# Side-chain replacements in a minibinder against ribosomal protein bS6

The surface covered by this binder was mostly β-sheet, with exposed methionine and leucine side chains, a rim of charged residues, and a strand available for backbone pairing beside a helix. It belonged to the small ribosomal subunit protein bS6 from Bacillota.

Target sequence: MNKYETMFILKPELEEEAYDTLVERFKGILEGEGAEVTNVNRMGRRKLAYEVKKKFNEGYYVLFNYTGESRATDELERNFRISDDVIRYLFVKEEE

The 64-residue binder laid its first two helices against this surface and paired a short strand with the target's sheet.

Starting binder sequence: DEEIIRTFKKILRELGRIAALLYFAEGARDGKLSPEVQAELKRLAKEAGIDLDEMRRRVVRVSQ

Predicted complex (target, then binder):
Amino acid sequence: MNKYETMFILKPELEEEAYDTLVERFKGILEGEGAEVTNVNRMGRRKLAYEVKKKFNEGYYVLFNYTGESRATDELERNFRISDDVIRYLFVKEEE
Amino acid sequence: DEEIIRTFKKILRELGRIAALLYFAEGARDGKLSPEVQAELKRLAKEAGIDLDEMRRRVVRVSQ
Repeated sequence: MNKYETMFILKPELEEEAYDTLVERFKGILEGEGAEVTNVNRMGRRKLAYEVKKKFNEGYYVLFNYTGESRATDELERNFRISDDVIRYLFVKEEE
Repeated sequence: DEEIIRTFKKILRELGRIAALLYFAEGARDGKLSPEVQAELKRLAKEAGIDLDEMRRRVVRVSQ
């Protein structure tokens, strides 16, 4: 059992309903692998300027905290990679 | 650069540590941050209770 924190960034041009659907889908992926999602923080659309190529320029920011085995993290990352709507992500393993 | 520092302070205040780490790591990777700016961003993070070097060591997955 490990504690994880992940931030993923979704395309900024989606409808609010699409954000709801995506967030619930990704949360369900973690739960389907036996993880417990302890926090969901939907930070919303943000523009962060310095990158001309725009990976970090604008997006819809979401934070999950969860506990689980590494396979849950692997499966969520796999789903992020195949999703056209996820433009950036980062996973950090917490102590314990 | 003053704009980078201002943006980083905003991220720390509004989005928190993971977003700050992502901004820092991407800027450093892309050559946008001089050693002096990197040191200042780490200092600012530390003042907010965030050790960017320690967090970076705990990164297990990142988008390409």

All structures and binding outcomes here were computed, and none was measured in an experiment. Each design was made from the current lead, the best binder up to that point, and compared with it.

## Tyr23Phe

Introducing Tyr23Phe produced no real shift in predicted binding, so the starting binder remained the current lead. In the binder's second helix, Tyr23 had rested against target Tyr50 and made a backbone hydrogen bond to it. Phenylalanine kept only the packing, which suggested that neither that bond nor the hydroxyl group mattered much.

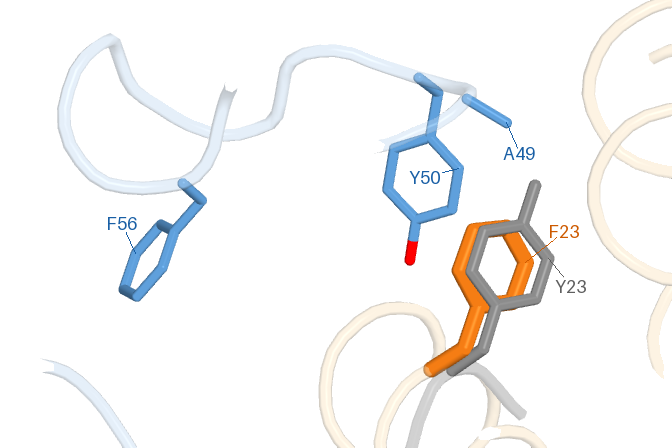
Tyr23Phe, with the old side chain in gray, the new one in orange, and target Ala49, Tyr50 and Phe56 in blue. The close-ups each come from a single predicted structure, whose polar contacts are dashed; the discussion ignores those that don't recur across predictions.

## Ile11Val

Next to the current lead, the Ile11Val variant was predicted to bind about equally well, and it was not kept. This first-helix position touched target Leu48 with either side chain, so one carbon appeared dispensable.

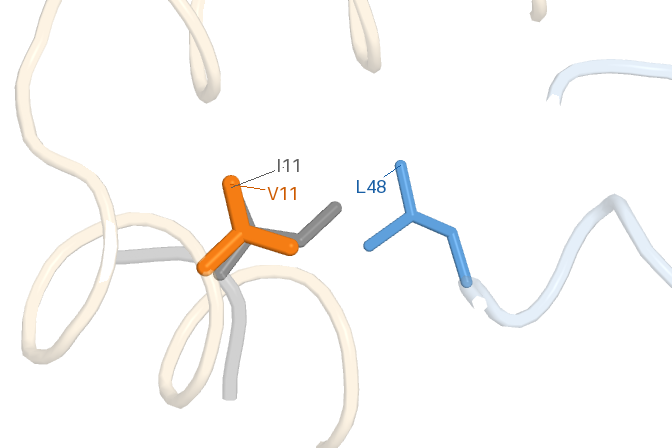
Ile11Val beside target Leu48.

## Ser63Val

The modelled interface for Ser63Val was worse than that of the current lead. Ser63, in the loop after the binder's strand, had hydrogen-bonded to target Arg88 and, through its hydroxyl, to the backbone of target Tyr89. Valine preserved the packing and backbone pairing but lacked those two bonds, which probably explained the decline.

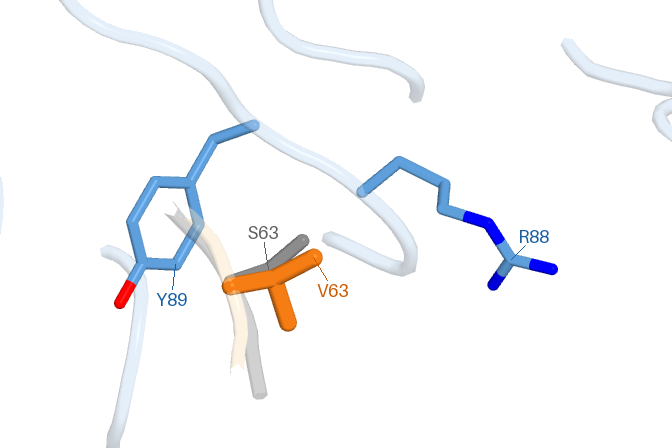
Ser63Val with target Arg88 and Tyr89.

## Arg29Lys

Making the Arg29Lys replacement left predicted binding about the same, and arginine stayed. In the second helix, Arg29 had held its positive charge near that of target Arg88. Lysine had no lasting target contact, while binder Ile4 gained one with target Tyr50. Any repulsion relieved was apparently minor.

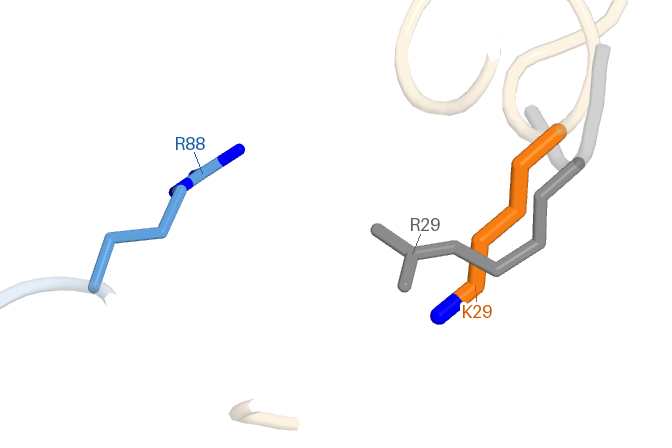
Arg29Lys and target Arg88.

## Asp30Asn

Compared with the current lead, Asp30Asn was expected to bind about as well, and it was set aside. The neutral amide removed a second-helix negative charge near target Glu51, and binder Leu22 gained contact with target Met7. This pair of like charges also seemed to cost little, perhaps because water screened it.

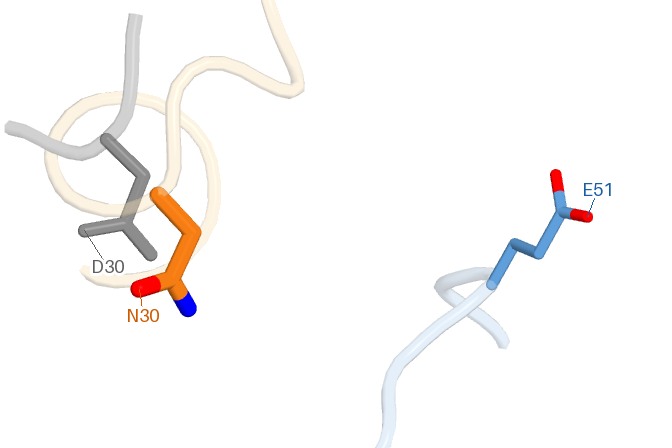
Asp30Asn and target Glu51.

## Glu14His

The computed interface for Glu14His was roughly equal to that of the current lead, which stayed in place. Glu14, in the first helix, had formed a salt bridge with target Arg46, whereas histidine only grazed that residue. Binder Leu22 and Ser63 gained contacts with target Arg88, so the bridge was either of little value or compensated for.

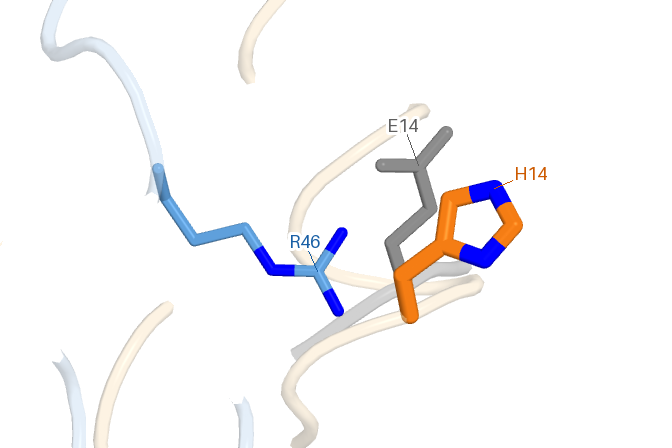
Glu14His beside target Arg46.

## Glu14Gln/Glu26Asp

Introducing Glu14Gln/Glu26Asp brought no clear change in predicted binding, and neither replacement was retained. Gln14 lost the bridge to target Arg46, while the shorter Asp26, in the second helix, preserved a bridge to target Arg88. Binder Leu22 also met target Arg88, and binder Arg58 paired with target Glu95. The bridge at position 14 again looked optional.

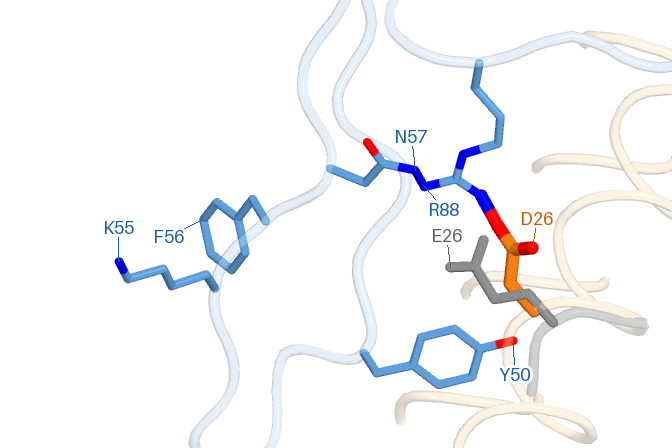
Glu26Asp with target Tyr50, Lys55, Phe56, Asn57 and Arg88.

## Ser63Pro

Next to the current lead, Ser63Pro was predicted to bind worse. Proline has neither a hydroxyl nor a backbone NH, and it lost all of serine's hydrogen bonds to the target, keeping only packing against target Tyr89. Contacts also shifted at binder Leu22 and Arg58, but together with the valine result this pointed to a need for hydrogen bonding at position 63.

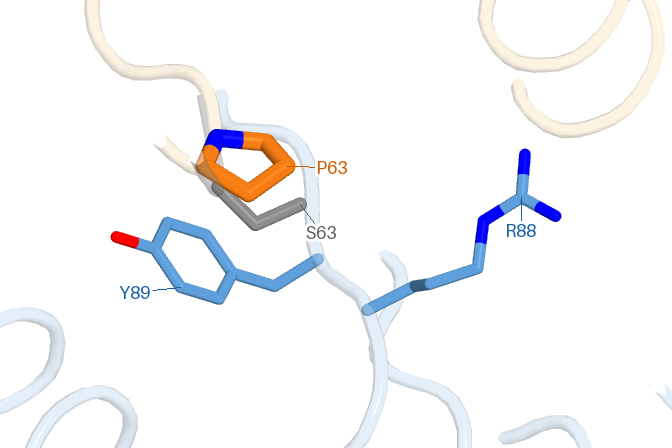
Ser63Pro with target Arg88 and Tyr89.

## Ile18Met

The predicted interface for Ile18Met was far better, and this design became the current lead. From the second helix, Ile18 had lain against target Glu5, Met7, Leu90 and Val92. Methionine kept those neighbors and also reached target Thr6 and Leu63. Its longer, unbranched side chain probably fitted more deeply into this largely nonpolar part of the sheet.

Binder Leu22 gained contact with target Met7 as well. The improvement came even though binder Glu14 lost its bridge to target Arg46, binder Tyr23 its hydrogen bond to target Tyr50, and binder Arg61 its contact with target Thr73.

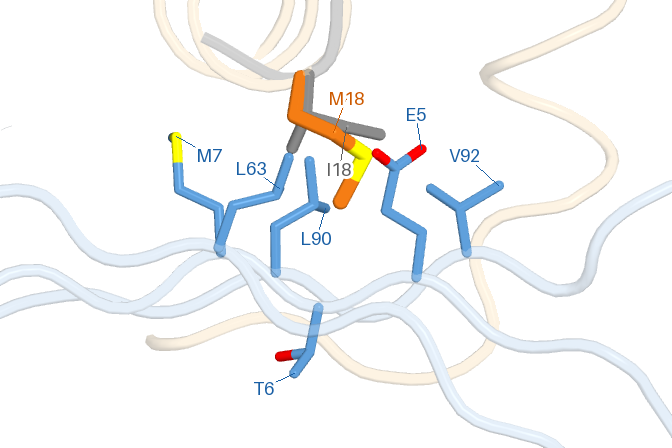
Ile18Met among target Glu5, Thr6, Met7, Leu63, Leu90 and Val92.

## Leu15Glu

Putting Leu15Glu into the current lead caused a decline in predicted binding. Leu15, in the first helix, had nestled among target Met43, Arg46 and Tyr61. Glutamate touched only the arginine and formed no salt bridge with it. Among other shifts, binder Ile11 lost contact with target Leu48, and binder Arg58 its bridge to target Glu94. A charged group seemed a poor substitute for nonpolar packing here.

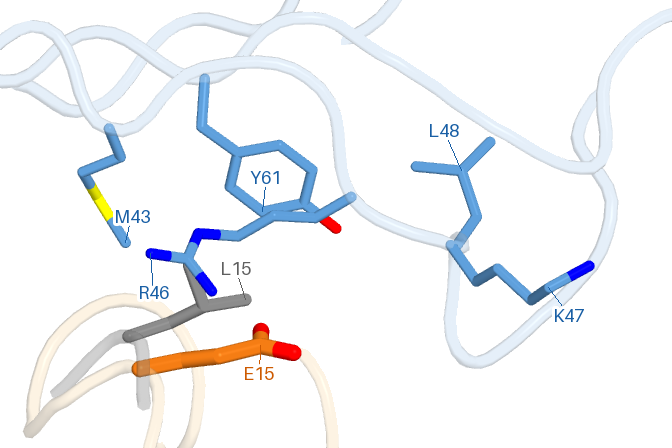
Leu15Glu with target Met43, Arg46, Lys47, Leu48 and Tyr61.

## Arg61Tyr

The Arg61Tyr variant was predicted to bind better than the current lead and took its place, carrying Met18 forward. On the binder's strand, Arg61 had formed salt bridges with Asp74 and Glu77 of the target helix. Tyrosine gave these up, lay against target Thr73, Asp74, Glu77 and Phe91, and hydrogen-bonded to Asp74. Backbone pairing with target Phe91 persisted.

A broad ring with a polar tip apparently suited this junction of helix and strand better than a flexible charged chain, although binder Lys32 and Val60 lost some packing.

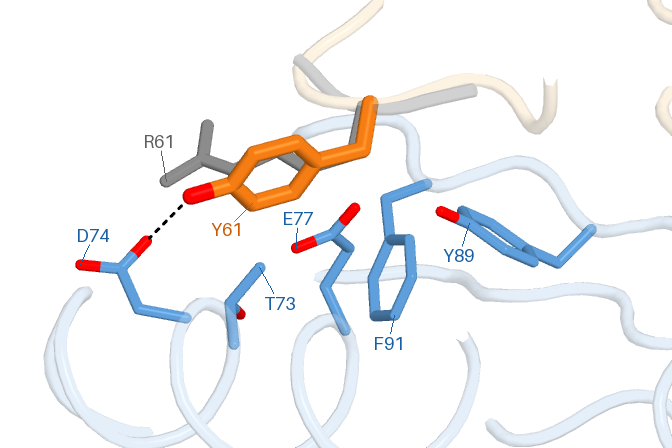
Arg61Tyr with target Thr73, Asp74, Glu77, Tyr89 and Phe91.

## Leu15Arg

The computed interface for Leu15Arg was poorer than that of the current lead. Arginine made hydrogen bonds to the target's Tyr61 and Lys47 backbone, but it lost contact with target Met43 and brought a positive charge close to target Arg46. As with glutamate, binder Ile11 came away from target Leu48. Lost nonpolar packing was a plausible cause common to both charges.

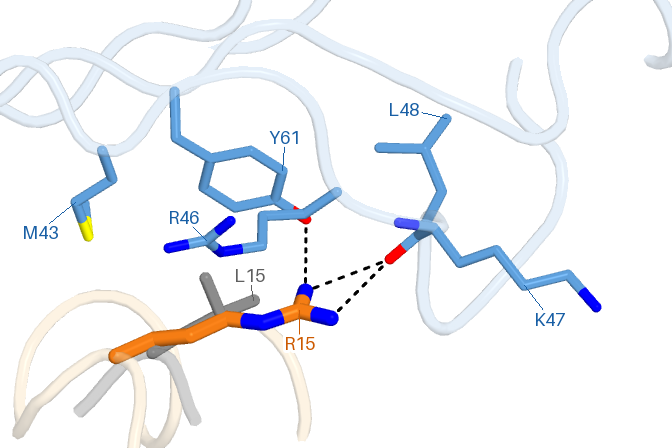
Leu15Arg with target Met43, Arg46, Lys47, Leu48 and Tyr61.

## Ile11Val alongside Met18 and Tyr61

Introducing Ile11Val into the updated binder again left predicted binding about level, and isoleucine stayed. This time valine only brushed target Leu48. Binder Lys32 regained contact with target Tyr50, while binder Leu22 lost its contact with target Met7. A smaller side chain was thus tolerated in both backgrounds.

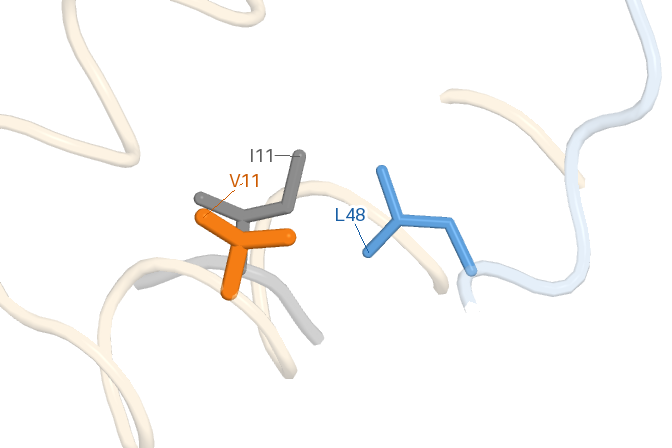
Ile11Val and target Leu48.

## Tyr61Asp

Relative to the current lead, Tyr61Asp was expected to bind more weakly. Aspartate maintained the strand pairing with target Phe91 but no longer reached target Thr73 or Asp74, and it placed a negative charge near target Glu77. Both lost contact and repulsion may have contributed.

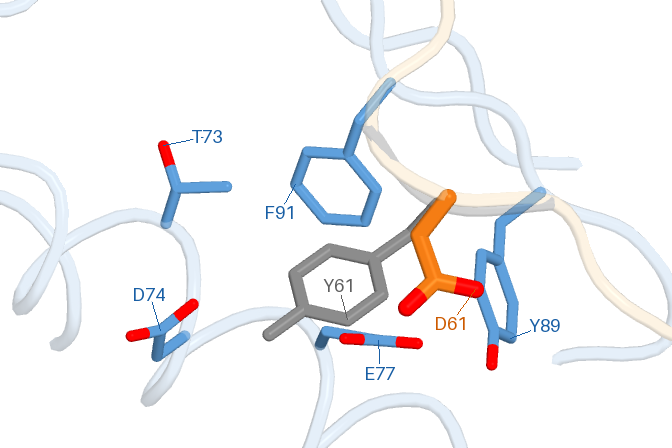
Tyr61Asp with target Thr73, Asp74, Glu77, Tyr89 and Phe91.

## Tyr61Asn

The modelled interface for Tyr61Asn also fell below that of the current lead. Neutral asparagine hydrogen-bonded to target Glu77, yet it too fell short of target Thr73 and Asp74. Repulsion alone was therefore unlikely to explain the aspartate result, and tyrosine's reach seemed to matter.

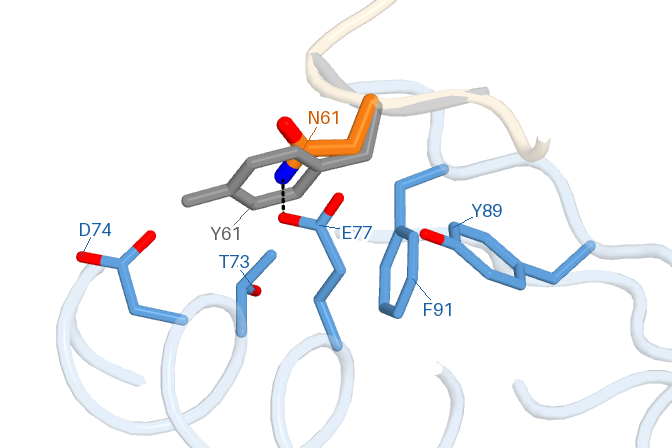
Tyr61Asn with target Thr73, Asp74, Glu77, Tyr89 and Phe91.

## Val59Leu

Making the Val59Leu replacement gave no appreciable shift in predicted binding, so valine remained. In the loop before the binder's strand, both side chains leaned on target Leu90. The extra carbon brought no evident benefit, even though binder Val60 recovered its packing against target Phe91.

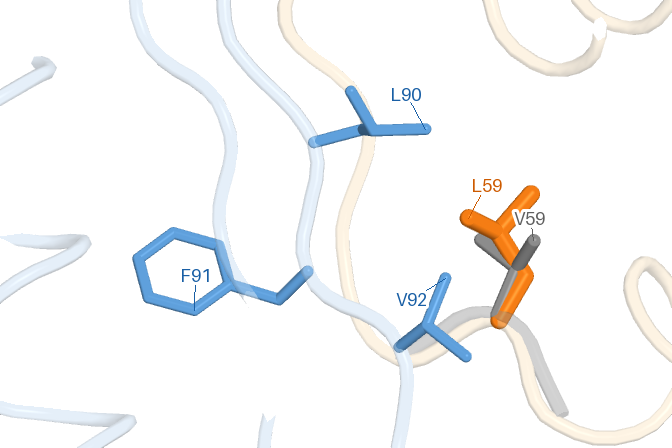
Val59Leu beside target Leu90, Phe91 and Val92.

## Leu15Pro/Tyr61Lys

Next to the current lead, Leu15Pro/Tyr61Lys was predicted to bind worse. Pro15 touched target Met43 and Leu48 but lost target Arg46 and Tyr61, and proline can also distort a helix. Binder Lys61 kept tyrosine's packing partners and exchanged its side-chain hydrogen bond for salt bridges with target Asp74 and Glu77. Because the replacements came together, the decline could not be assigned to either one.

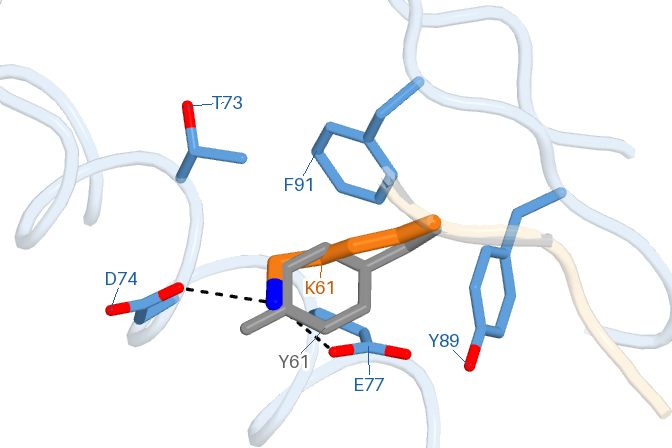
Tyr61Lys with target Thr73, Asp74, Glu77, Tyr89 and Phe91.

## Ile11Tyr

The predicted interface for Ile11Tyr was worse than that of the current lead. Tyrosine touched target Leu48 just as isoleucine had, so the contacts did not explain the result. Since valine was tolerated, the ring may have been too bulky or its hydroxyl poorly placed.

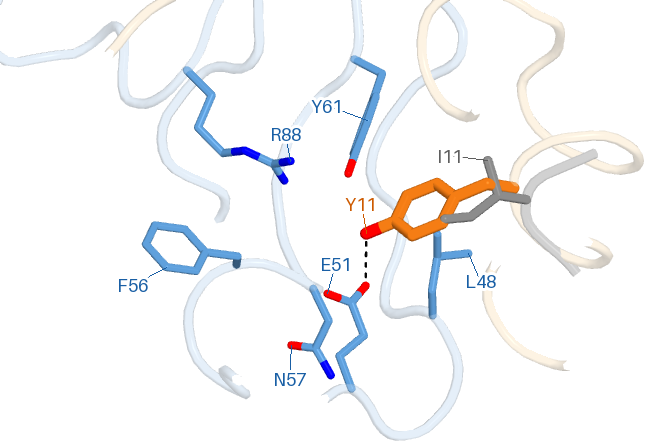
Ile11Tyr with target Leu48, Glu51, Phe56, Asn57, Tyr61 and Arg88.

## Ala25Leu/Ala28Ile

Introducing Ala25Leu/Ala28Ile improved predicted binding, and both replacements entered the current lead. Neither second-helix alanine had made a stable target contact. Leu25 only skimmed target Leu90 and Ile28 stayed out of regular contact, while binder Val60 regained packing against target Phe91.

These small differences did not clearly account for the gain. The larger nonpolar side chains may have steadied the binder's own fold, but neither could be credited separately.

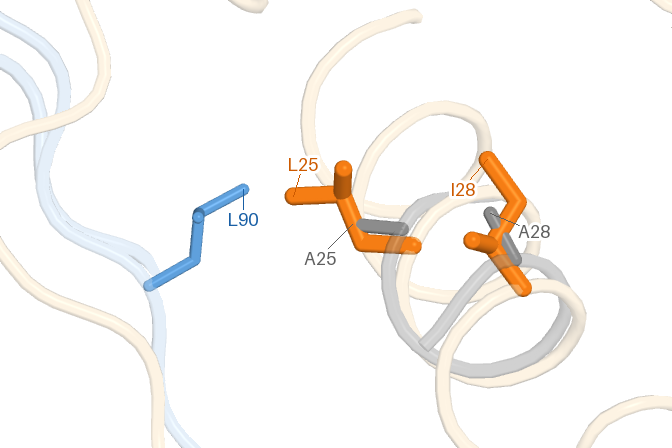
Ala25Leu/Ala28Ile with target Leu90.

## Ile18Met/Ala25Leu/Ala28Ile/Arg61Tyr

The best design overall combined these four replacements. It was predicted to bind far better than the starting binder, and its interface was modelled with confidence.

Final binder sequence: DEEIIRTFKKILRELGRMAALLYFLEGIRDGKLSPEVQAELKRLAKEAGIDLDEMRRRVVYVSQ

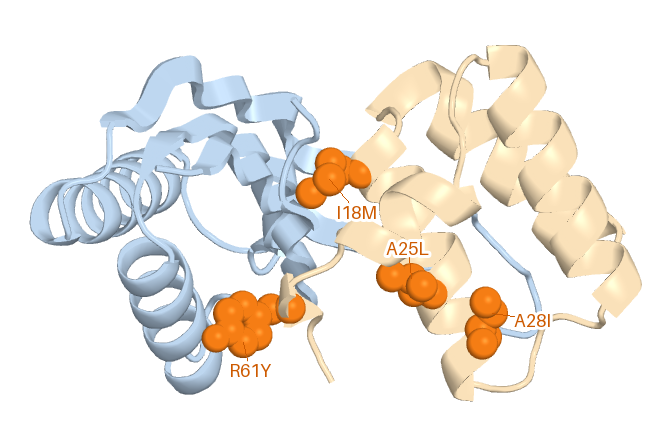
The whole final complex, with the target in pale blue, the binder in pale orange, and the side chains that differ from the start as orange spheres.

## What this target wanted from a binder

The predictions favored nonpolar coverage of the target's sheet, above all by methionine at binder position 18, which reached among target Met7, Leu63, Leu90 and Val92. Binder Ala19, Leu21 and Leu22 extended that coverage. Leucine was preferred at position 15, beside target Met43, and a modest aliphatic residue at position 11, against target Leu48. Leu25 and Ile28 were favored as a pair despite having little direct contact.

Along the target strand from Tyr89 to Lys93, binder residues 58, 60, 61 and 63 supplied backbone pairing. Here the predictions favored tyrosine at 61, long enough to reach target Thr73 and Asp74, and serine at 63, with its hydrogen-bonding hydroxyl. Binder Arg17, Glu26 and Arg58 provided surrounding salt bridges, whereas the replacements at charged positions 14, 29 and 30 made little difference.

The choices to avoid, according to the predictions, were a charge of either sign at binder position 15, a bulky tyrosine at 11, short polar side chains at 61, and residues at 63 that gave up serine's hydrogen bonds.